Engineer: A tryptophan, sitting in a loop beside two histidines, marks one edge of a largely helical site on a DUF190 domain-containing protein from Actinomycetes. The binder is an antibody Fv.

Target: MRPTGPALRVTIFIGENDTWHHKPLHSEIVHRAHAAGLAGASVFRGIEGFGASSLIHTSRLLSLSEDLPVAVVIVDTEERVRAFLPQLDELVAEGLVILDDCEVVRYVGRGPKEPR

Starting Fv: VH: EVQLVESGGGLVKPGGSLRLSCAASGFTFSSYGMHWVRQTPEKRLEWVATIARAGTFTYFPDSVKGRFTISRDNAKNSLYLQMNSLRAEDTAVYYCARLGLIPGSDKPEYEAVWGQGTTVTVSS VL: DIVMTQTPLSLSVTPGQPASISCKSSQRLDPDDSDTFLNWYLQKPGQSPQLLIYYLSNRASGVPDRFSGSGSGTDFTLKISRVEAEDVGVYYCMQNLLAPYTFGGGTKVEIK

A model of the two together, with the target as the first chain:
Amino acid sequence: MRPTGPALRVTIFIGENDTWHHKPLHSEIVHRAHAAGLAGASVFRGIEGFGASSLIHTSRLLSLSEDLPVAVVIVDTEERVRAFLPQLDELVAEGLVILDDCEVVRYVGRGPKEPR
Amino acid sequence: EVQLVESGGGLVKPGGSLRLSCAASGFTFSSYGMHWVRQTPEKRLEWVATIARAGTFTYFPDSVKGRFTISRDNAKNSLYLQMNSLRAEDTAVYYCARLGLIPGSDKPEYEAVWGQGTTVTVSS
Amino acid sequence: DIVMTQTPLSLSVTPGQPASISCKSSQRLDPDDSDTFLNWYLQKPGQSPQLLIYYLSNRASGVPDRFSGSGSGTDFTLKISRVEAEDVGVYYCMQNLLAPYTFGGGTKVEIK
């Protein structure tokens, strides 16, 4: 069932140029979330930020190797999000992963393609 | 070179408690999530606990949730399983395991490293 | 939980002959052209389980090429092209798509 009502939001803060085996890490997270059947995943590009390294990442300051922060946001039931967390631990070696309680008021979209 | 050595198994009565330990060596312990997997006398393998690399979350199947606790001490390269309210069906060989993709390689390379196991017997 | 079902429960194989082990999952392990989250382990007598195949068809380091994995959706197969004496033991399939990660019931392979 698609989530409505009580849910968890996981937010993953990583660099735009972070990779997983030569692919963008944010893209790998989205593809694995899709493979796991989570309700959805969205990537948001930041314009400036820093994390545990204290290096400032900005399009304004680093003209040669811009590594802008991104946030990957996933919302689903507590059960589905927690079942996915072990994959995130494997994928995200450096970065910030946070969980928030939330309430899904509306979830409407195209249904998945029926397998037959 | 990579080694996981379990200890702490033994005989315990139903309702009792036992604490298992796993000493890790030969790799950067703090870079990996760790797991406990048990093998029943019927030779079934059951995944029973996971802990994130930084210890920030854990996961348990329903069969042990609320009775088992997993913890780690990254400074001592040690993993622990606290088992409470033990039942006869918890009788098994308990393995410490590092399961997952190796970070930083050019291609995906999954690795599984298991200890030799420690036997837990729950009986009257 | 994703249920993993293996058949047969046991095999007796003449050395040099092929063997085939089936594993079925209760849901797809390969949605939408992503990786297939199906792995194979061998437990030799008196040893801990060892990884043979990860993500459907990738042989783990040191695994001979007589072992191959295949399948799609919910149906998976491990093949041994020529069984050798060191291949005896119990074979397990395992899914790592969603926690709790789950194993098949095992297939015992013996030499006849």

Analyst: Every structure and outcome here is a computational prediction, and none is a laboratory measurement. H: and L: mark the binder's heavy and light chains, while target residues have no prefix. Numbering is sequential along each chain. Each variant is compared with the template, the best design so far.

Engineer: What does H:P108->A + L:D35->W do?

Analyst: It is predicted to be deleterious. In the template, H:P108 of CDR-H3 rests against H21, and L:D35 of CDR-L1 lies near the similarly charged E28. The variant cannot be placed reliably on the target, so contacts cannot explain the loss. The starting design stays.

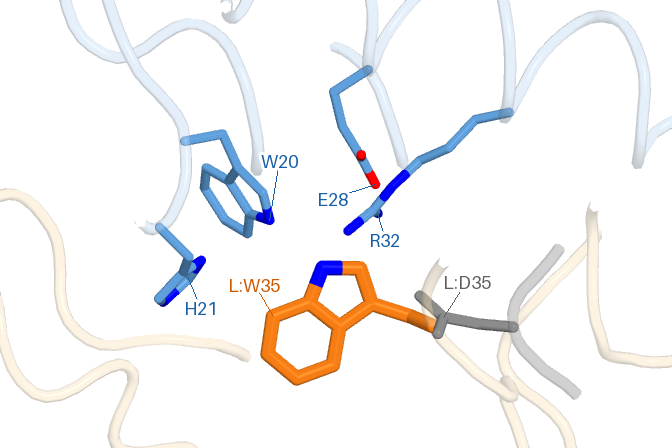
L:D35->W, with the old side chain gray, the new one orange, and target W20, H21, E28 and R32 blue. The close-ups each come from a single predicted structure, whose polar contacts are dashed; the discussion ignores those that don't recur across predictions.

Engineer: And H:L101->E + L:D30->G?

Analyst: Computed binding goes up sharply, and this becomes the template. H:L101 in CDR-H3 lies against W20 and hydrogen-bonds to E90 through its backbone. Glutamate keeps both contacts, adds hydrogen bonds to W20 and H21, and forms a salt bridge with R32. Those polar partners plausibly outweigh the nearby negative charge of E90.

L:D30 has no stable contact, and glycine only grazes A35. Elsewhere, L:D35 pairs with K23 and L:N96 bonds to Q87, while L:D32 leaves H34. The glutamate is the likelier contributor, but this variant does not isolate it.

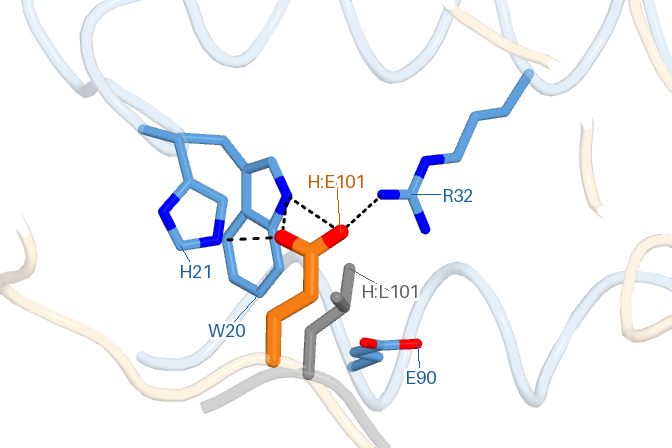
H:L101->E with target W20, H21, R32 and E90.

Engineer: How about H:S105->T + H:Y110->F?

Analyst: The pair is predicted to be neutral, so the template stands. Both are conservative CDR-H3 swaps at the margin of the interface. Serine and threonine alike just brush H21, and neither aromatic ring at H:110 holds a steady contact.

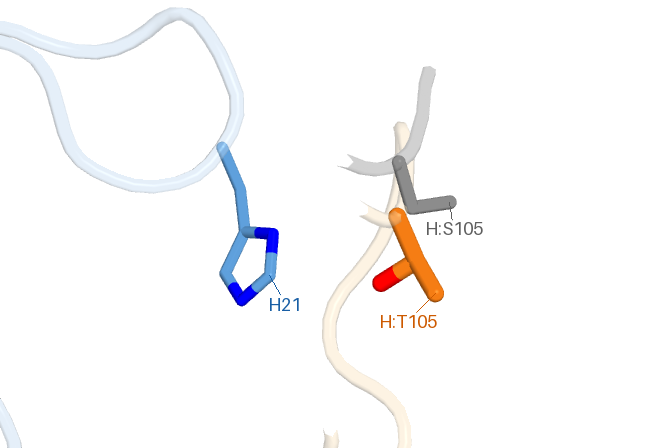
H:S105->T with target H21.

Engineer: What happens with L:A99->F?

Analyst: This variant is predicted to bind more weakly, and alanine stays. L:A99 in CDR-L3 sits against A83, with a hydrogen bond between their backbones. Phenylalanine preserves that and reaches P86, but H:Y59 loses A83 and the salt bridge to K23 disappears. The ring probably crowds a place where the two backbones come close.

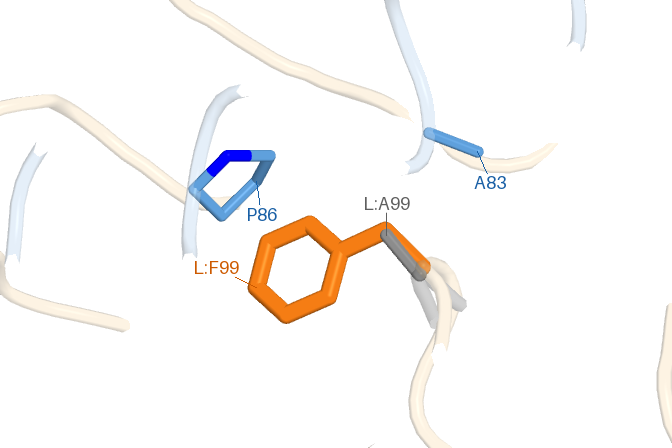
L:A99->F with target A83 and P86.

Engineer: And H:Y59->K?

Analyst: Computed binding goes down, so tyrosine is kept. H:Y59 in CDR-H2 covers R82 and A83. Lysine touches only R82, and L:A99 also loses its packing against A83. A broad ring seems to suit this helix face better than a flexible, positively charged chain beside an arginine.

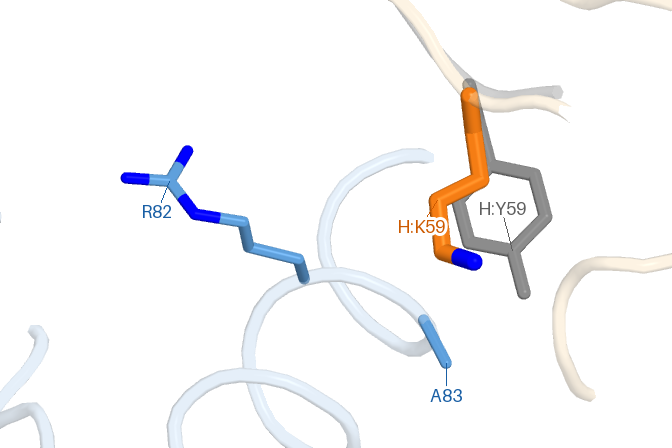
H:Y59->K with target R82 and A83.

Engineer: What about L:F37->W + L:L98->I?

Analyst: Predicted binding is about the same, and neither swap is carried forward. In CDR-L1, tryptophan retains the phenylalanine's contact with R32 and extends to Q87. In CDR-L3, isoleucine holds A36 and A83 but gives up the leucine's reach to F84. The K23 salt bridge and the bond from L:N96 to Q87 also go, as does the closeness of L:D35 to E28. Gains and losses may cancel.

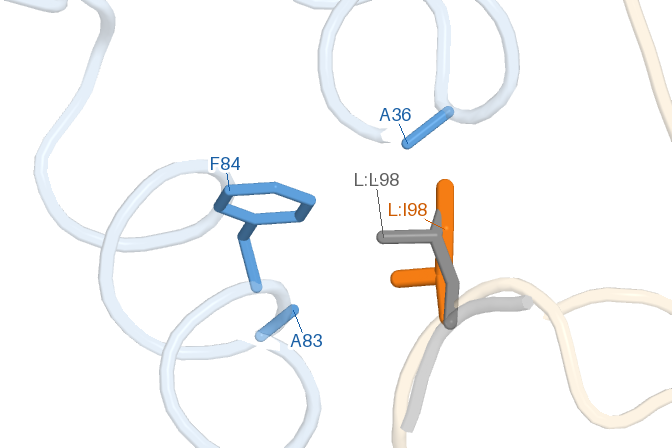
L:L98->I with target A36, A83 and F84.

Engineer: How does H:G33->Q + H:G100->S fare?

Analyst: It is predicted to be beneficial, and both swaps enter the template. H:G33 in CDR-H1 scarcely reaches D89. Glutamine lies against P86 and hydrogen-bonds to both D89 and the P86 backbone, as its long polar side chain allows. H:100 in CDR-H3 only skims E90 with either residue. Elsewhere H:D106 engages H22, and the K23 salt bridge is lost. The new contacts point toward glutamine, though the gain belongs to the pair.

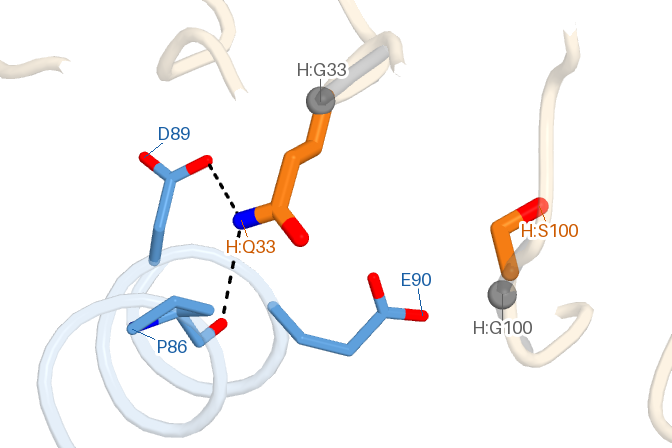
H:G33->Q + H:G100->S with target P86, D89 and E90.

Engineer: And L:P31->Y?

Analyst: That variant is predicted to bind more tightly and takes over as the template. The CDR-L1 proline touches target H31 and A35, whereas tyrosine lies across H34 and A35. Nearby, L:D33 gains hydrogen bonds to target H31 and H34, although H:R53 loses its salt bridge with D89. Replacing a rigid proline with an aromatic residue may let the loop settle along the helix.

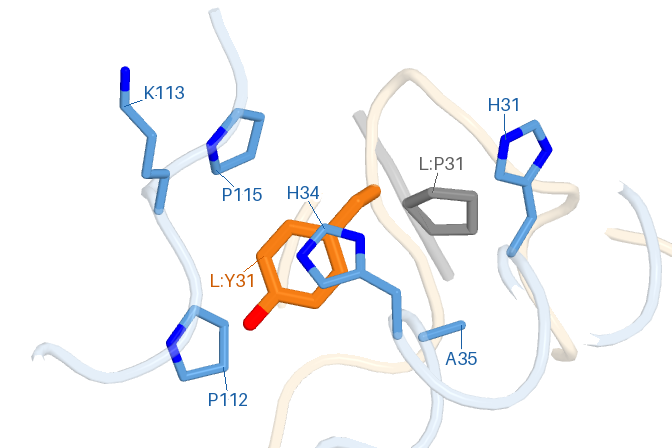
L:P31->Y with target H31, H34, A35, P112, K113 and P115.

Engineer: What does H:F57->W give?

Analyst: Computed binding hardly moves, so phenylalanine remains. Either ring at this CDR-H2 position covers L85, P86 and D89. Extra contacts appear from H:P108 to W20 and from L:A99 to P86, but the smaller ring apparently covers this patch well enough.

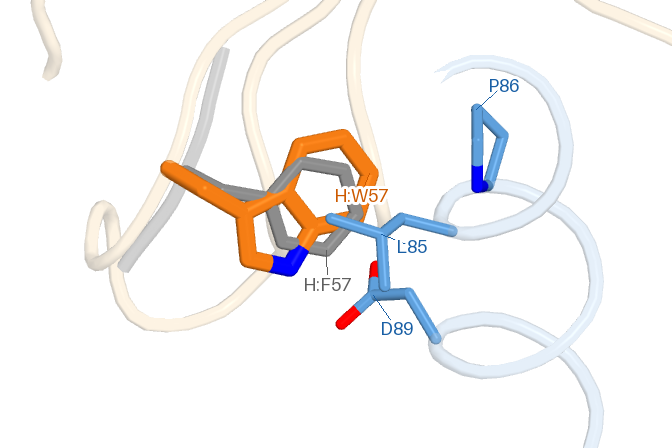
H:F57->W with target L85, P86 and D89.

Engineer: How about H:Q33->L + L:Y101->L?

Analyst: The pair is predicted to be strongly deleterious and is set aside. Leucine at H:33 touches P86 and D89 but cannot make glutamine's side-chain hydrogen bonds. In CDR-L3, L:Y101 lightly touches P86 and Q87, and its replacement has no lasting contact. H:R53 rearranges its bonds, and L:D33 lets go of target H31. Covering an aspartate with a nonpolar group could be costly, though losing the tyrosine may matter too.

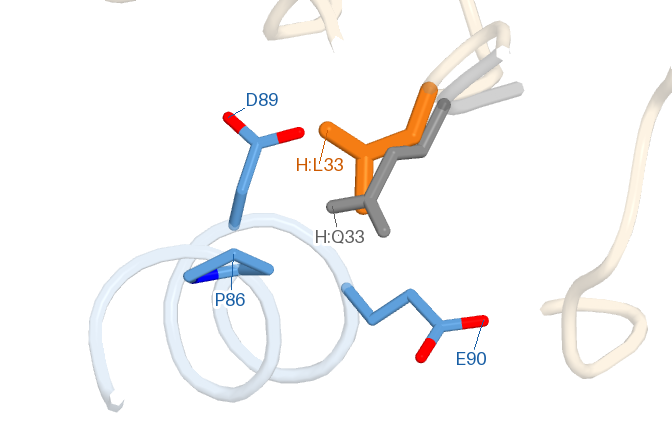
H:Q33->L with target P86, D89 and E90.

Engineer: And H:S100->G + H:K107->E?

Analyst: This is neutral in the prediction, leaving the template as it is. H:100 still grazes E90, and H:107, also in CDR-H3, grazes H21 with either charge. The loop trades hydrogen bonds to W20 and H21 for packing against H21 and H22. Neither the serine nor the lysine's charge looks essential.

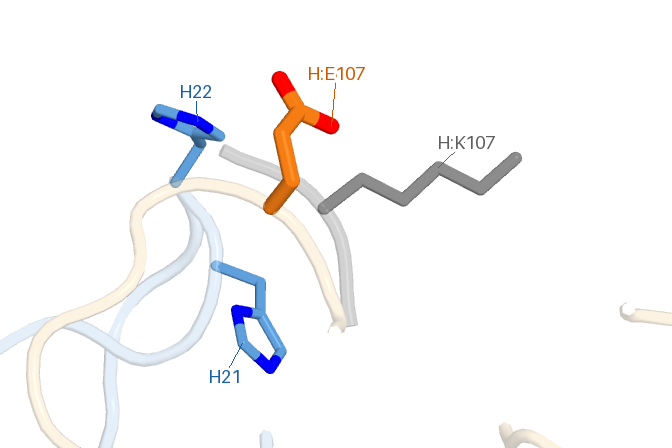
H:K107->E with target H21 and H22.

Engineer: What happens with H:Q33->G + H:P108->S?

Analyst: Predicted binding stays roughly level, and the template is unchanged. Glycine gives up the hydrogen bonds to P86 and D89, and serine only brushes H21 where proline rests against it. H:R53 regains its salt bridge with D89, which may compensate, but the contacts do not fully explain the result. Glutamine appears dispensable in this setting.

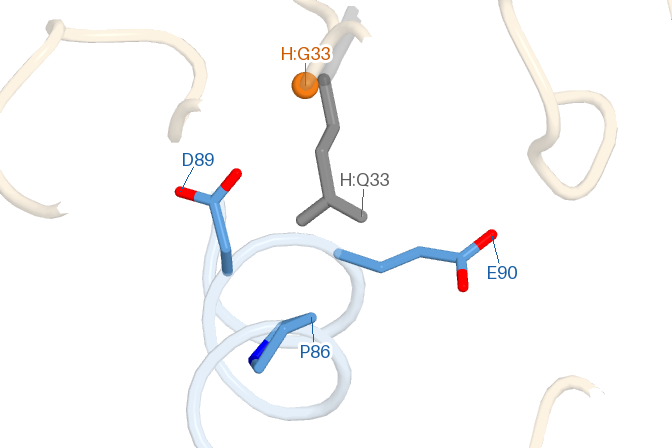
H:Q33->G with target P86, D89 and E90.

Engineer: What about H:Q33->V + L:S34->M?

Analyst: Computed binding goes down steeply, so neither swap is kept. Valine presses against D89 and E90 without glutamine's hydrogen bonds. In CDR-L1, methionine adds A35 to the serine's contact with target H31, while L:D33 loses its hold on H31 and H34. Either swap could be responsible. One reading that fits every H:33 variant is that this acidic patch accepts a polar partner or empty space but dislikes a branched hydrocarbon.

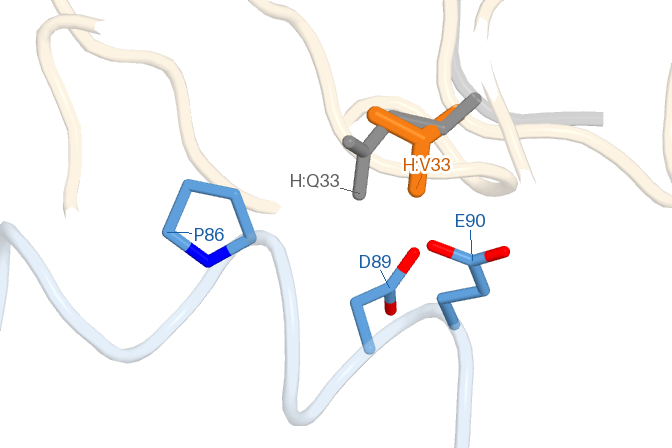
H:Q33->V with target P86, D89 and E90.

Engineer: And H:E101->L + L:Y31->P?

Analyst: It is predicted to bind far more weakly, and the template holds. Leucine keeps the packing against W20 and the backbone bond to E90, but loses the R32 salt bridge and the hydrogen bond to W20. Proline keeps A35 and loses H34, while L:D33 comes away from target H31. This agrees with the earlier results at both positions, without showing how the loss divides between them.

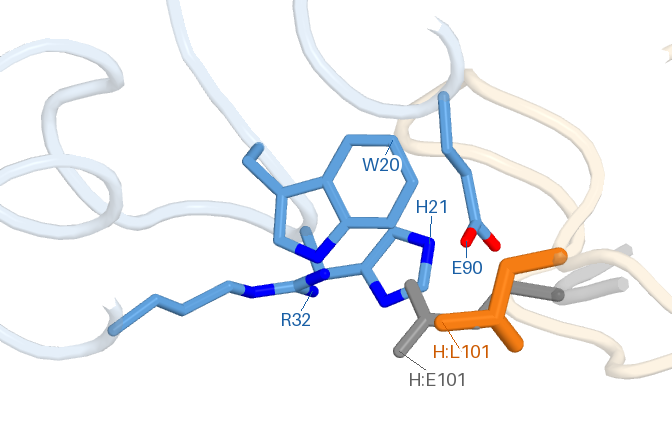
H:E101->L with target W20, H21, R32 and E90.

Engineer: Which design ranks highest overall?

Analyst: The template carrying H:G33->Q + H:G100->S + H:L101->E + L:D30->G + L:P31->Y. It is predicted to bind far more tightly than the start, and its interface is modelled with confidence.

Its sequence: VH: EVQLVESGGGLVKPGGSLRLSCAASGFTFSSYQMHWVRQTPEKRLEWVATIARAGTFTYFPDSVKGRFTISRDNAKNSLYLQMNSLRAEDTAVYYCARLSEIPGSDKPEYEAVWGQGTTVTVSS VL: DIVMTQTPLSLSVTPGQPASISCKSSQRLGYDDSDTFLNWYLQKPGQSPQLLIYYLSNRASGVPDRFSGSGSGTDFTLKISRVEAEDVGVYYCMQNLLAPYTFGGGTKVEIK

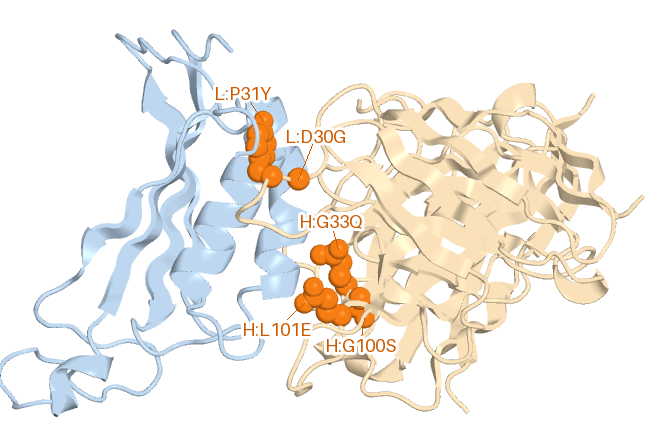
The whole final complex, with the target pale blue, the binder pale orange, and side chains that differ from the start as orange spheres.

Engineer: So what does this target want from a binder?

Analyst: Near W20 and R32, the predictions favor glutamate at H:101, which can both accept a hydrogen bond and pair with arginine, although it always changes alongside another residue. Along H34 and A35, they favor tyrosine over proline at L:31, with L:D33 bonding to the histidines.

On the helical stretch from R82 to E90, they favor aromatic cover from tyrosine at H:59 and either phenylalanine or tryptophan at H:57. A small L:A99 lies against A83, the leucines at L:97 and L:98 cover the alanine-rich surface beside it, and H:R53 hydrogen-bonds to D89 and E90. Glutamine suits H:33, with glycine tolerated.

The predictions argue against a bulky ring at L:99 and lysine at H:59. With less certainty, because the swaps come in pairs, they also disfavor leucine or valine at H:33 and tryptophan at L:35. The swaps at H:105, H:107 and H:110 make little predicted difference.